# Side-chain swaps in a minibinder against an HhH-GPD domain

The chosen site on this HhH-GPD domain-containing protein, from the PVC group of bacteria, poses a mixed chemical problem. Exposed hydrophobic side chains lie among arginines and lysines, beside loops that offer backbone hydrogen bonds. A binder must cover the nonpolar surface while leaving the polar groups with partners or water.

All structures and outcomes here are computed, with each verdict resting on how a predicted interface scores and none on an experiment.

Target sequence: MFATLYQTLLKHYPMGPWWPGSSALEVAVGTILTQNTTWKSVERSIQNLKDAGILELNALLEIPEEELAQLIRPSGFAVLKSRRLRNLLEMIRTRYGSSMEKMAERPRDELRKELLDVNGVGRETADSILLYALGIPSFVVDAYTRRILSRHEILPEKMPYDEIRHAFEEALPHETAVYAHFHAMIVEVCKEFCLKTSPRCENCPLRDFPVKPAKFP

Starting binder, 93 residues: GLTDEDYELFFELEDKFLSADGDFSEDEGSDFGLFDFLPDELDDVDFDIPRLSEALTAIEKAFYNYKKTGDEKYEIEFVRLMAAAYKEIKRRR

This is the structural model for those sequences.
């Protein structure tokens, strides 16, 4: 089922997007800033941090929290996100000597637990950091994923996050590139076709993907 | 400002009753699952801080004002009110 979903999307989106971040840190910062907003709004905040010359782990921890909030204001919820970001970066400084590379050497499940223990980092954000910032295969489940699975009656909408994640991981090669591309294709098909309201099903790549048996006479 | 206690209470509330991805999306309507942090087991708790419904109304107003204006004072108020409500819930359990 999930492998077939992957192959169906791959026919429509044969090349994944280029890896957009310039560093593991930039990507990890972006995962916090994108909470409850869109990636487009986050790009301005990232540029502000770069223009200020502080997109570096220790510099982000040393800047006053109020100044950090000002720089990331385009992302929304800047007061909360400033504290969430410092919580994450403080864990990395304390446990890994400010080294993203040392953190990436930790076994996935142990690191995932540490990330989840950070105030302000939940399952989607933790898996995004693992996958996109650190190159560690962990499948990212988001609202777009749940929407496709629910609309095609593949899984119950209320299924716990980790059960969905495990179902994808068992059906696919355990490779960062596969997980990242699949997640990106799910996002793109939802933005282009499987809209929250008035979905454009006629031209959707998934239009013939397994659906509820139809019809009636 | 927010105090360290305000942050600790808000994050604990978020961890126990809200998803880490939350329903604070600026692109969505007003239905963020605040009322979901009150399990049915708490229905018999008599809150003497302005009744729970009044507290939730104040929280919703702060959130809406933040969405409407982008003014950080409303974000700060929202977090502080959420933390205060959760502190009272914990005290009565």
């Amino acid at each position: 089922m999930f492998a077939t979903l992957y192959q169906t999307l791959l026919k429509h989106y044969p090349m994944g997007p280029w890896w957009p971040g310039s560093s593991a840190l930039e990507v990890a910062v972006g995962t916090i800033l994108t909470q409850n907003t869109t990636w487009k709004s986050v790009e301005r905040s990232i540029q502000n941090l770069k223009d200020a010359g502080i997109l570096e782990l220790n510099a982000l921890l040393e800047i006053p929290e109020e100044e950090l909030a000002q720089l990331i204001r385009p992302s929304g919820f800047a007061v909360l996100k400033s504290r969430r970001l410092r919580n994450l970066l403080e864990m990395i400084r304390t446990r890994y000597g400010s080294s993203m590379e040392k953190m990436a050497e930790r076994p996935r499940d142990e690191l995932r637990k540490e990330l989840l223990d950070v105030n302000g980092v939940g399952r989607e954000t933790a898996d995004s950091i693992l996958l996109y910032a650190l190159g560690i295969p962990s499948f990212v489940v988001d609202a777009y994923t749940r929407r496709i699975l629910s609309r095609h009656e593949i899984l119950p909408e209320k299924m716990p996050y980790d059960e969905i994640r495990h179902a994808f991981e068992e059906a696919l090669p355990h490779e960062t590139a596969v997980y990242a591309h699949f997640h990106a294709m799910i996002v793109e098909v939802c933005k282009e076709f499987c809209l929250k309201t008035s979905p454009r099903c006629e031209n959707c790549p998934l239009r013939d993907f397994p659906v509820k048996p139809a019809k009636f006479p | 400002g927010l105090t360290d206690e305000d942050y600790e209470l808000f994050f604990e509330l978020e961890d126990k009753f809200l998803s880490a991805d939350g329903d604070f999306s600026e692109d969505e309507g007003s239905d963020f699952g605040l009322f979901d942090f009150l399990p049915d087991e708490l229905d018999d708790v008599d809150f003497d801080i302005p009744r729970l419904s009044e507290a939730l109304t104040a929280i919703e107003k702060a959130f809406y004002n933040y969405k409407k204006t982008g003014d950080e004072k409303y974000e700060i108020e929202f977090v502080r009110l959420m933390a205060a409500a959760y502190k009272e819930i914990k005290r009565r359990r």

Initially, binder helix 1 lies against target Leu80, Arg83 and Arg84, while helices 2 and 3 meet target Phe77 and Val79. Each trial applies swaps to the incumbent, the best design so far. Residues belong to the binder unless marked as the target's.

## Trial 1: leucine 18 to arginine, serine 19 to aspartate, glycine 29 to glutamate

All three original residues sit in the long loop after helix 1, without steady target contacts. The variant is predicted to bind more tightly and becomes the incumbent.

The pose shifts. Arg18 hydrogen-bonds to target Gln35, Asp19 forms a salt bridge with target Arg123, and Glu29 grazes target Lys196. These polar contacts may outweigh the repulsion between Arg18 and nearby target Arg84.

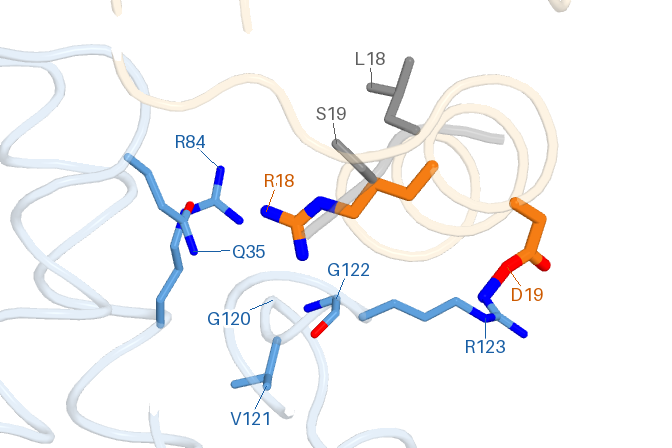
Leucine 18 to arginine and serine 19 to aspartate, with old side chains gray, new ones orange and target residues, including Gln35, Arg84 and Arg123, blue. The close-ups each come from a single predicted structure, whose polar contacts are dashed; the text goes by what most predictions agree on, which may be fewer bonds.

## Trial 2: aspartate 23 to serine, glycine 33 to glutamate, phenylalanine 35 to lysine

In the same loop, Asp23 brushes target Glu124, Asp142 and Ala143, whereas Gly33 and Phe35 have no lasting partners. The result is superior by the score, and all three swaps carry forward.

Ser23 makes only light contacts, and Glu33 and Lys35 no steady ones. Asp19 now pairs with target Arg146, rests on target Pro160 and hydrogen-bonds to the backbone of target Tyr161. Removing a carboxylate near two target acids plausibly helps the loop settle, though that swap is not isolated.

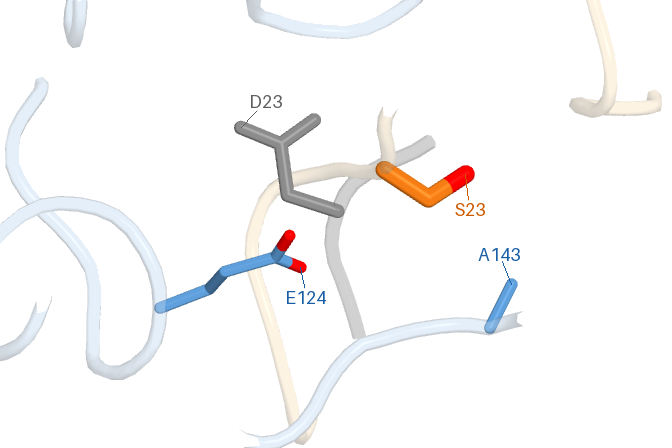
Aspartate 23 to serine, with target Glu124 and Ala143.

## Trial 3: tyrosine 7 to phenylalanine, alanine 20 to isoleucine, glutamate 29 to isoleucine

Tyr7, in helix 1, lies against target Leu80 and Arg83. In the loop, Ala20 skims target Tyr161 and Glu29 skims target Thr38. Predicted binding is far weaker, so the incumbent stays.

No reliable pose emerges. Two bulky, branched side chains might disturb the loop, but the earlier contacts do not identify a cause.

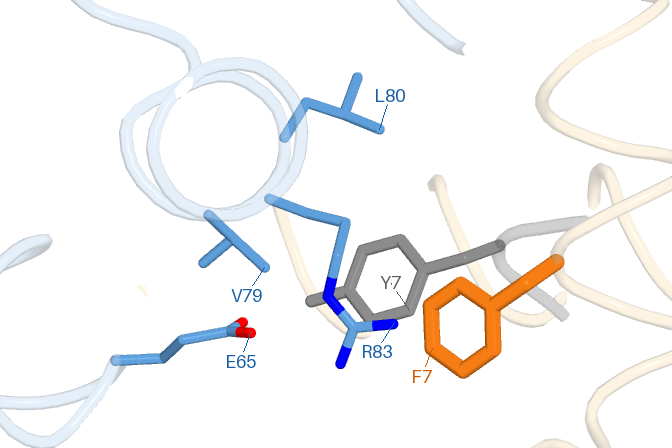
Tyrosine 7 to phenylalanine, with target Val79, Leu80 and Arg83.

## Trial 4: alanine 20 to glycine, glutamate 29 to glutamine, glutamate 75 to lysine

Ala20 and Glu29 touch the target only lightly. Glu75, in helix 3, nestles against target Phe77 and Val79 and hydrogen-bonds to the backbone of target Ala78, Val79 and Leu80. By the score, this variant is far inferior.

The complex cannot be modelled with confidence. A carboxylate can accept hydrogen bonds from backbone amides and lysine cannot, which makes position 75 a likely contributor.

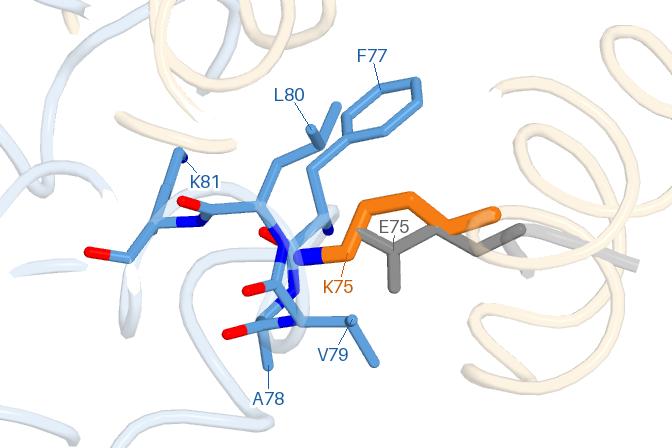
Glutamate 75 to lysine, with target Phe77, Ala78, Val79 and Leu80.

## Trial 5: alanine 20 to lysine, tyrosine 66 to arginine, glutamate 75 to arginine

Ala20 borders target Tyr161, and Glu75 holds the target backbone. Tyr66, in helix 2, both packs against target Phe77 and hydrogen-bonds to its backbone. The design is predicted to bind much more weakly and is dropped.

Its placement is uncertain. The swaps remove an aromatic contact and a hydrogen-bond acceptor while adding positive charge against a basic surface, and any of these could matter.

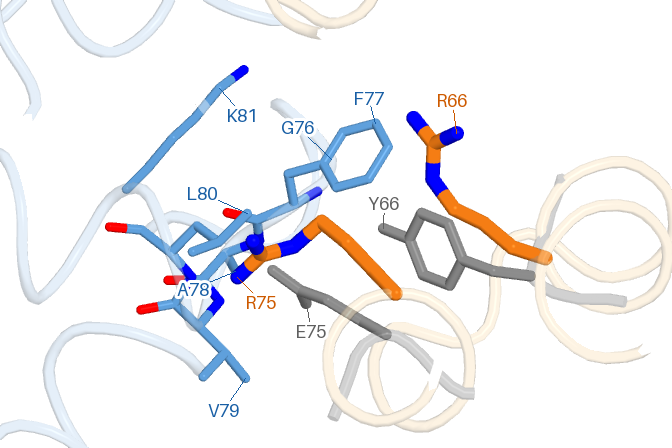
Glutamate 75 to arginine and tyrosine 66 to arginine, with target Phe77, Ala78, Val79 and Leu80.

## Trial 6: leucine 2 to phenylalanine, alanine 20 to tryptophan, phenylalanine 24 to tyrosine

Leu2, near the N terminus, grazes target Val79. In the loop, Ala20 brushes target Tyr161 and Phe24 rests on target Thr34 and Trp39. The score places the variant far below the incumbent.

Again there is no dependable pose. Larger side chains may crowd the site. Four different replacements of Ala20 have now accompanied large losses, suggesting a preference for alanine, although each comes with other swaps.

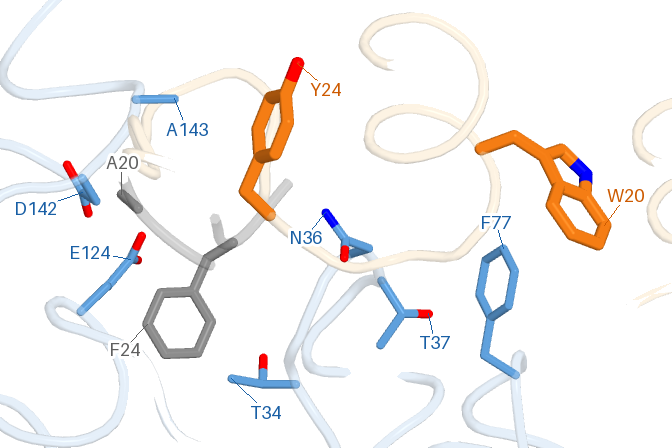
Phenylalanine 24 to tyrosine and alanine 20 to tryptophan, with target Thr34, Asn36 and Glu124.

## Trial 7: tyrosine 7 to aspartate, phenylalanine 37 to tyrosine, glutamate 72 to phenylalanine

Tyr7 covers target Leu80 and Arg83, and loop residue Phe37 just reaches target Asn36. Glu72, in helix 3, pairs with target Arg73 and touches target Val79. Binding is predicted to weaken, and the incumbent stands.

In a shifted pose, Asp7 forms salt bridges with target Arg83 and Arg84, Tyr37 meets target Phe77, and Phe72 spreads across target Ala69, Gln70, Arg73, Ala78 and Val79. However, Phe11 loses target Leu80, Arg83 and Asn119. The new contacts apparently fail to repay the disturbed packing of helix 1.

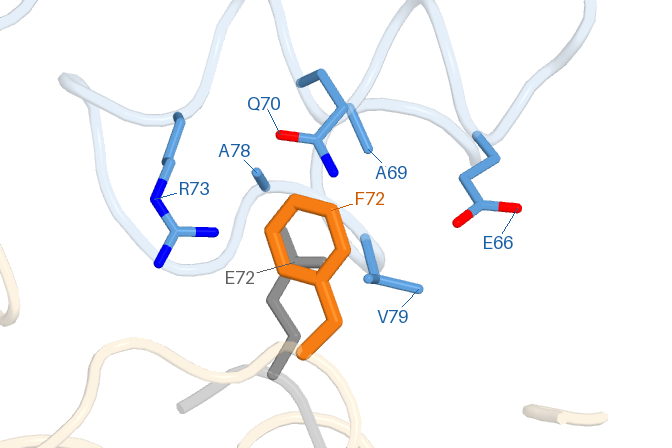
Glutamate 72 to phenylalanine, with target Ala69, Gln70, Arg73 and Val79.

## Trial 8: serine 53 to threonine, glutamate 60 to leucine

Neither helix 2 residue contacts the target steadily. The score is essentially unchanged, and the swaps are not kept.

Thr53 and Leu60 also stay clear of the target, which probably explains the indifference.

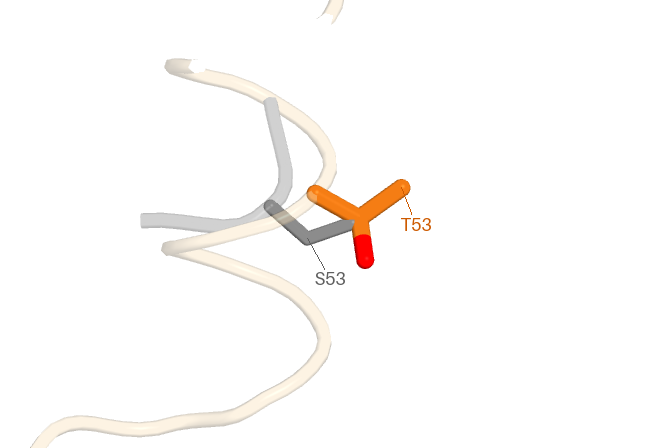
Serine 53 to threonine, with no target residue close enough to draw.

## Trial 9: phenylalanine 11 to methionine, glutamate 26 to arginine, phenylalanine 37 to methionine

From helix 1, Phe11 contacts target Leu80, Arg83, Arg84, Asn119 and Gly120. In the loop, Glu26 lies along target Lys191 and Phe37 brushes target Asn36. The variant proves far inferior by the score.

No confident arrangement is found. Flexible methionine may fill the space of a flat ring poorly, and Arg26 would bring like charge toward target Lys191.

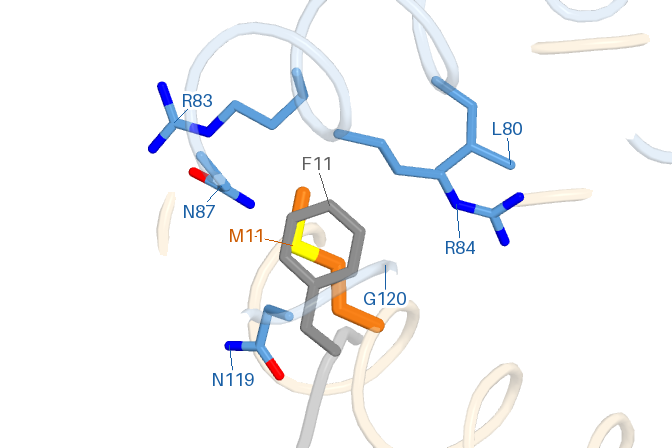
Phenylalanine 11 to methionine, with target Leu80, Arg83, Arg84 and Asn119.

## Trial 10: aspartate 6 to glutamate, leucine 42 to glutamine

Asp6, in helix 1, and Leu42, in the loop, both lack steady target contacts. Tighter binding is predicted, and this variant takes over as incumbent.

Glu6 remains unengaged, and Gln42 only grazes target Lys158. Elsewhere, Asp21 gains packing against target Thr125, and Asp27 a salt bridge with target Lys191. The benefit seems indirect, since the swapped residues' own contacts do not explain it.

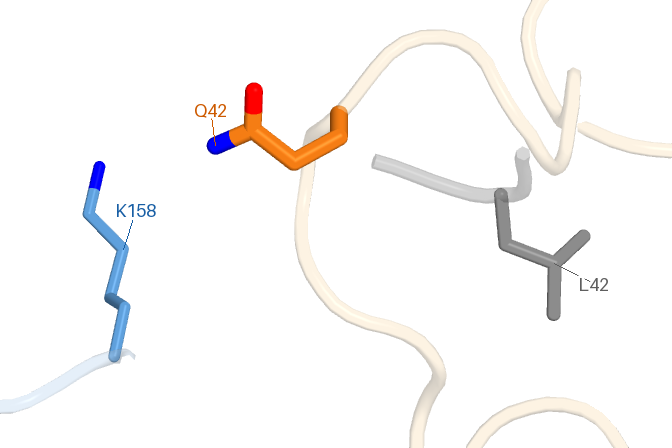
Leucine 42 to glutamine, with target Lys158.

## Trial 11: isoleucine 49 to serine, arginine 51 to glutamate

Ile49, late in the loop, and Arg51, in helix 2, have no regular target partner. The variant is inferior by the score and is set aside.

The new residues gain none either, yet Asp27 loses target Lys191, and Phe32 and Phe37 lose target Asn36. The original pair may support the loop's shape from a distance.

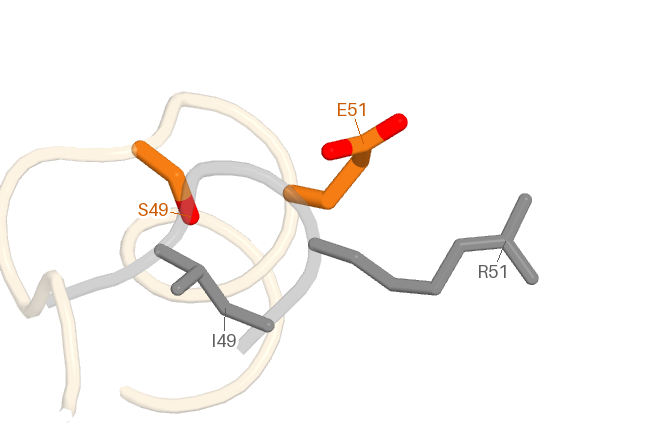
Isoleucine 49 to serine and arginine 51 to glutamate, with no target residue close enough to draw.

## Trial 12: aspartate 21 to glutamate, glycine 22 to asparagine, glutamate 75 to leucine

Loop residue Asp21 hydrogen-bonds to the backbone of target Gly122, Glu124 and Thr125, and to that threonine's side chain. Gly22 skims target Asn36 and Glu124, while Glu75 grips the backbone of target Ala78 through Leu80. Predicted binding falls sharply.

The pose is unresolved. Both backbone anchors change at once: Glu21 may be too long for its niche, and Leu75 has no side-chain acceptor.

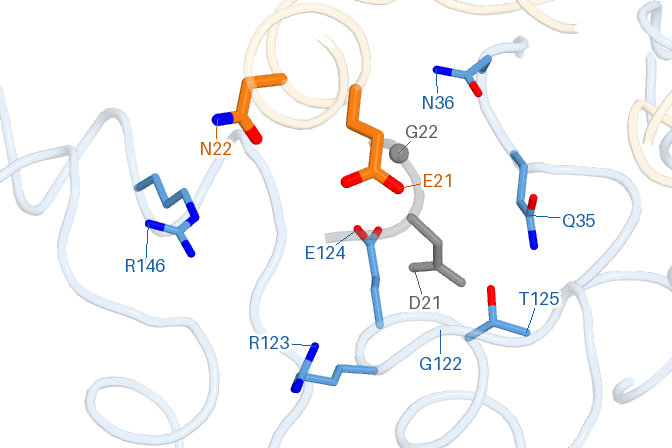
Aspartate 21 to glutamate and glycine 22 to asparagine, with target Gly122, Glu124 and Thr125.

## Trial 13: phenylalanine 10 to methionine, phenylalanine 11 to glutamate, tyrosine 66 to methionine

Phe10 rests on target Leu80, Phe11 spans the patch from target Leu80 to Gly120, and Tyr66 engages target Phe77. The design is predicted to bind far more weakly than the incumbent.

Met10 and Met66 retain their packing partners, but the Tyr66 hydrogen bond disappears. Glu11 contacts only target Arg84, through packing and a salt bridge. As with methionine at position 11, the loss is consistent with a need for broad aromatic coverage.

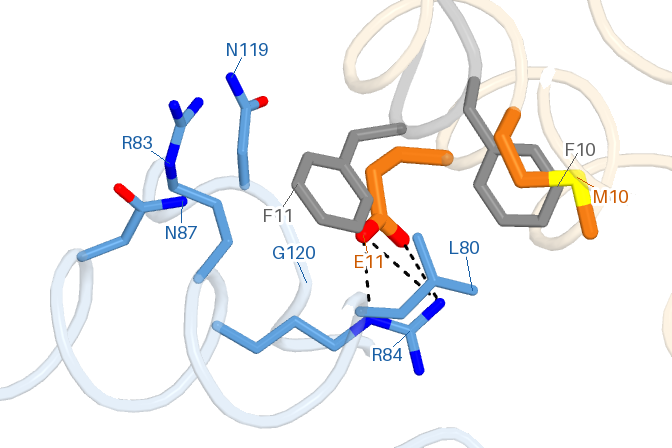
Phenylalanine 11 to glutamate and phenylalanine 10 to methionine, with target Leu80, Arg83 and Arg84.

## Trial 14: tyrosine 7 to phenylalanine, glutamate 29 to aspartate, isoleucine 76 to leucine

Tyr7 lies on target Val79, Leu80 and Arg83, Glu29 grazes target Leu195, and Ile76, in helix 3, meets target Val79. The two designs score about equally, and the incumbent is retained.

Phe7 and Leu76 preserve those contacts, while Asp29 has no steady partner. The Tyr7 hydroxyl thus appears dispensable, pointing to the loop swaps in trial 3. The salt bridge from Asp27 to target Lys191 also vanishes without evident net cost.

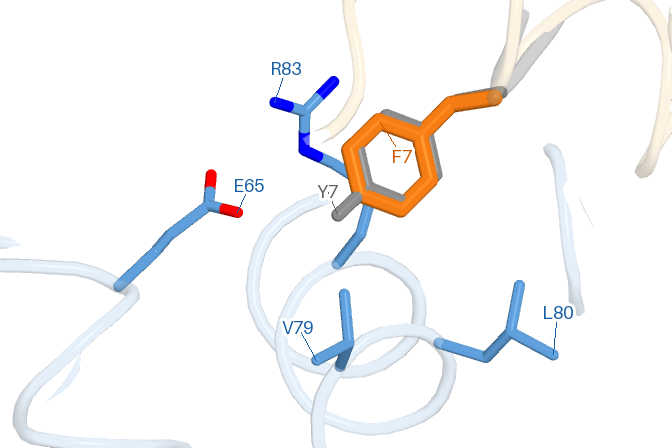
Tyrosine 7 to phenylalanine, with target Val79, Leu80 and Arg83.

## Trial 15: phenylalanine 37 to tryptophan, glutamate 75 to aspartate

Phe37 now sits against target Asn36 and Phe77, and Glu75 bonds to the backbone of target Ala78, Val79 and Leu80. Much weaker binding is predicted for this pair.

Trp37 trades target Phe77 for target Leu80. Asp75 keeps its charge but loses the hydrogen bond to target Leu80 and the packing against target Val79. Reach probably matters at position 75, though the larger ring at 37 may share responsibility.

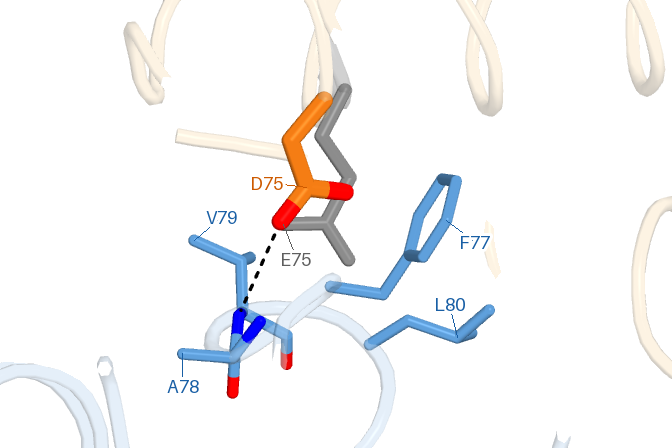
Glutamate 75 to aspartate, with target Phe77, Ala78, Val79 and Leu80.

## Trial 16: aspartate 19 to valine, phenylalanine 37 to isoleucine, phenylalanine 63 to tryptophan

Asp19 engages target Arg146, Pro160 and Tyr161, and Phe37 leans on target Asn36 and Phe77. Phe63, in helix 2, skims target Phe77. The variant is far inferior by the score and is not adopted.

Trp63 packs against target Phe77, but Val19 and Ile37 lose all steady contact. Extra aromatic packing seems unable to compensate for two detached loop positions.

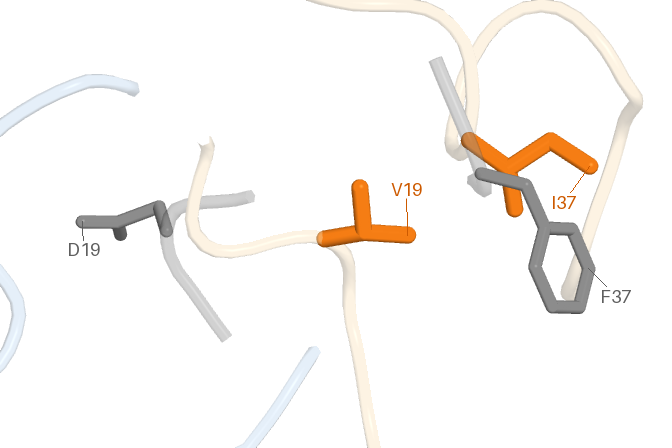
Aspartate 19 to valine and phenylalanine 37 to isoleucine, with no target residue close enough to draw.

## The final design

The best design is that of trial 10, which also carries the swaps of trials 1 and 2. It has a confident modelled interface and is predicted to bind far more tightly than the start.

Final sequence: GLTDEEYELFFELEDKFRDADGSFSEDEESDFELKDFLPDEQDDVDFDIPRLSEALTAIEKAFYNYKKTGDEKYEIEFVRLMAAAYKEIKRRR

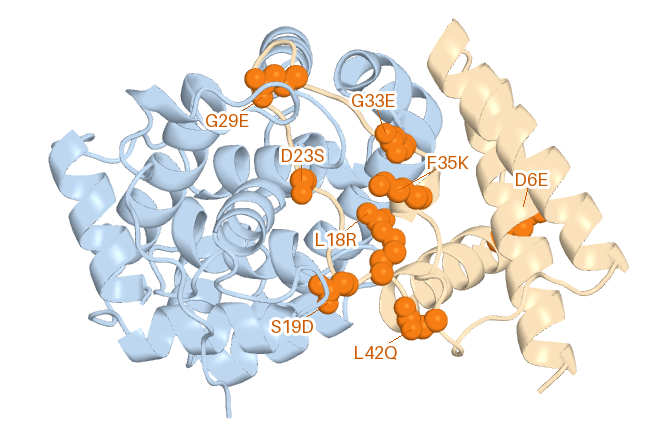
The final complex, with the target pale blue, the binder pale orange and side chains that differ from the start as orange spheres.

## What this target wants

Because every trial combines swaps, preferences at single positions are inferences. The predictions favor aromatic rings at binder positions 7, 10 and 11, over target Leu80 and its neighboring arginines, with Asp4 and Glu14 supplying salt bridges to those arginines. Either tyrosine or phenylalanine serves at 7. Tyr66, Phe32 and Phe37 cover target Phe77, and isoleucine or leucine at 76 meets target Val79.

They also favor precisely placed carboxylates: Glu75 at the backbone of target Ala78 through Leu80, Asp21 at target Gly122, Glu124 and Thr125, and Asp19 at target Arg146 and Tyr161. Alanine at 20 and a small neutral residue at 23 appear to suit the loop.

The computed results argue against changing the length or charge of these anchors, trading interface rings for salt bridges, or assuming that a residue without target contacts is free to change.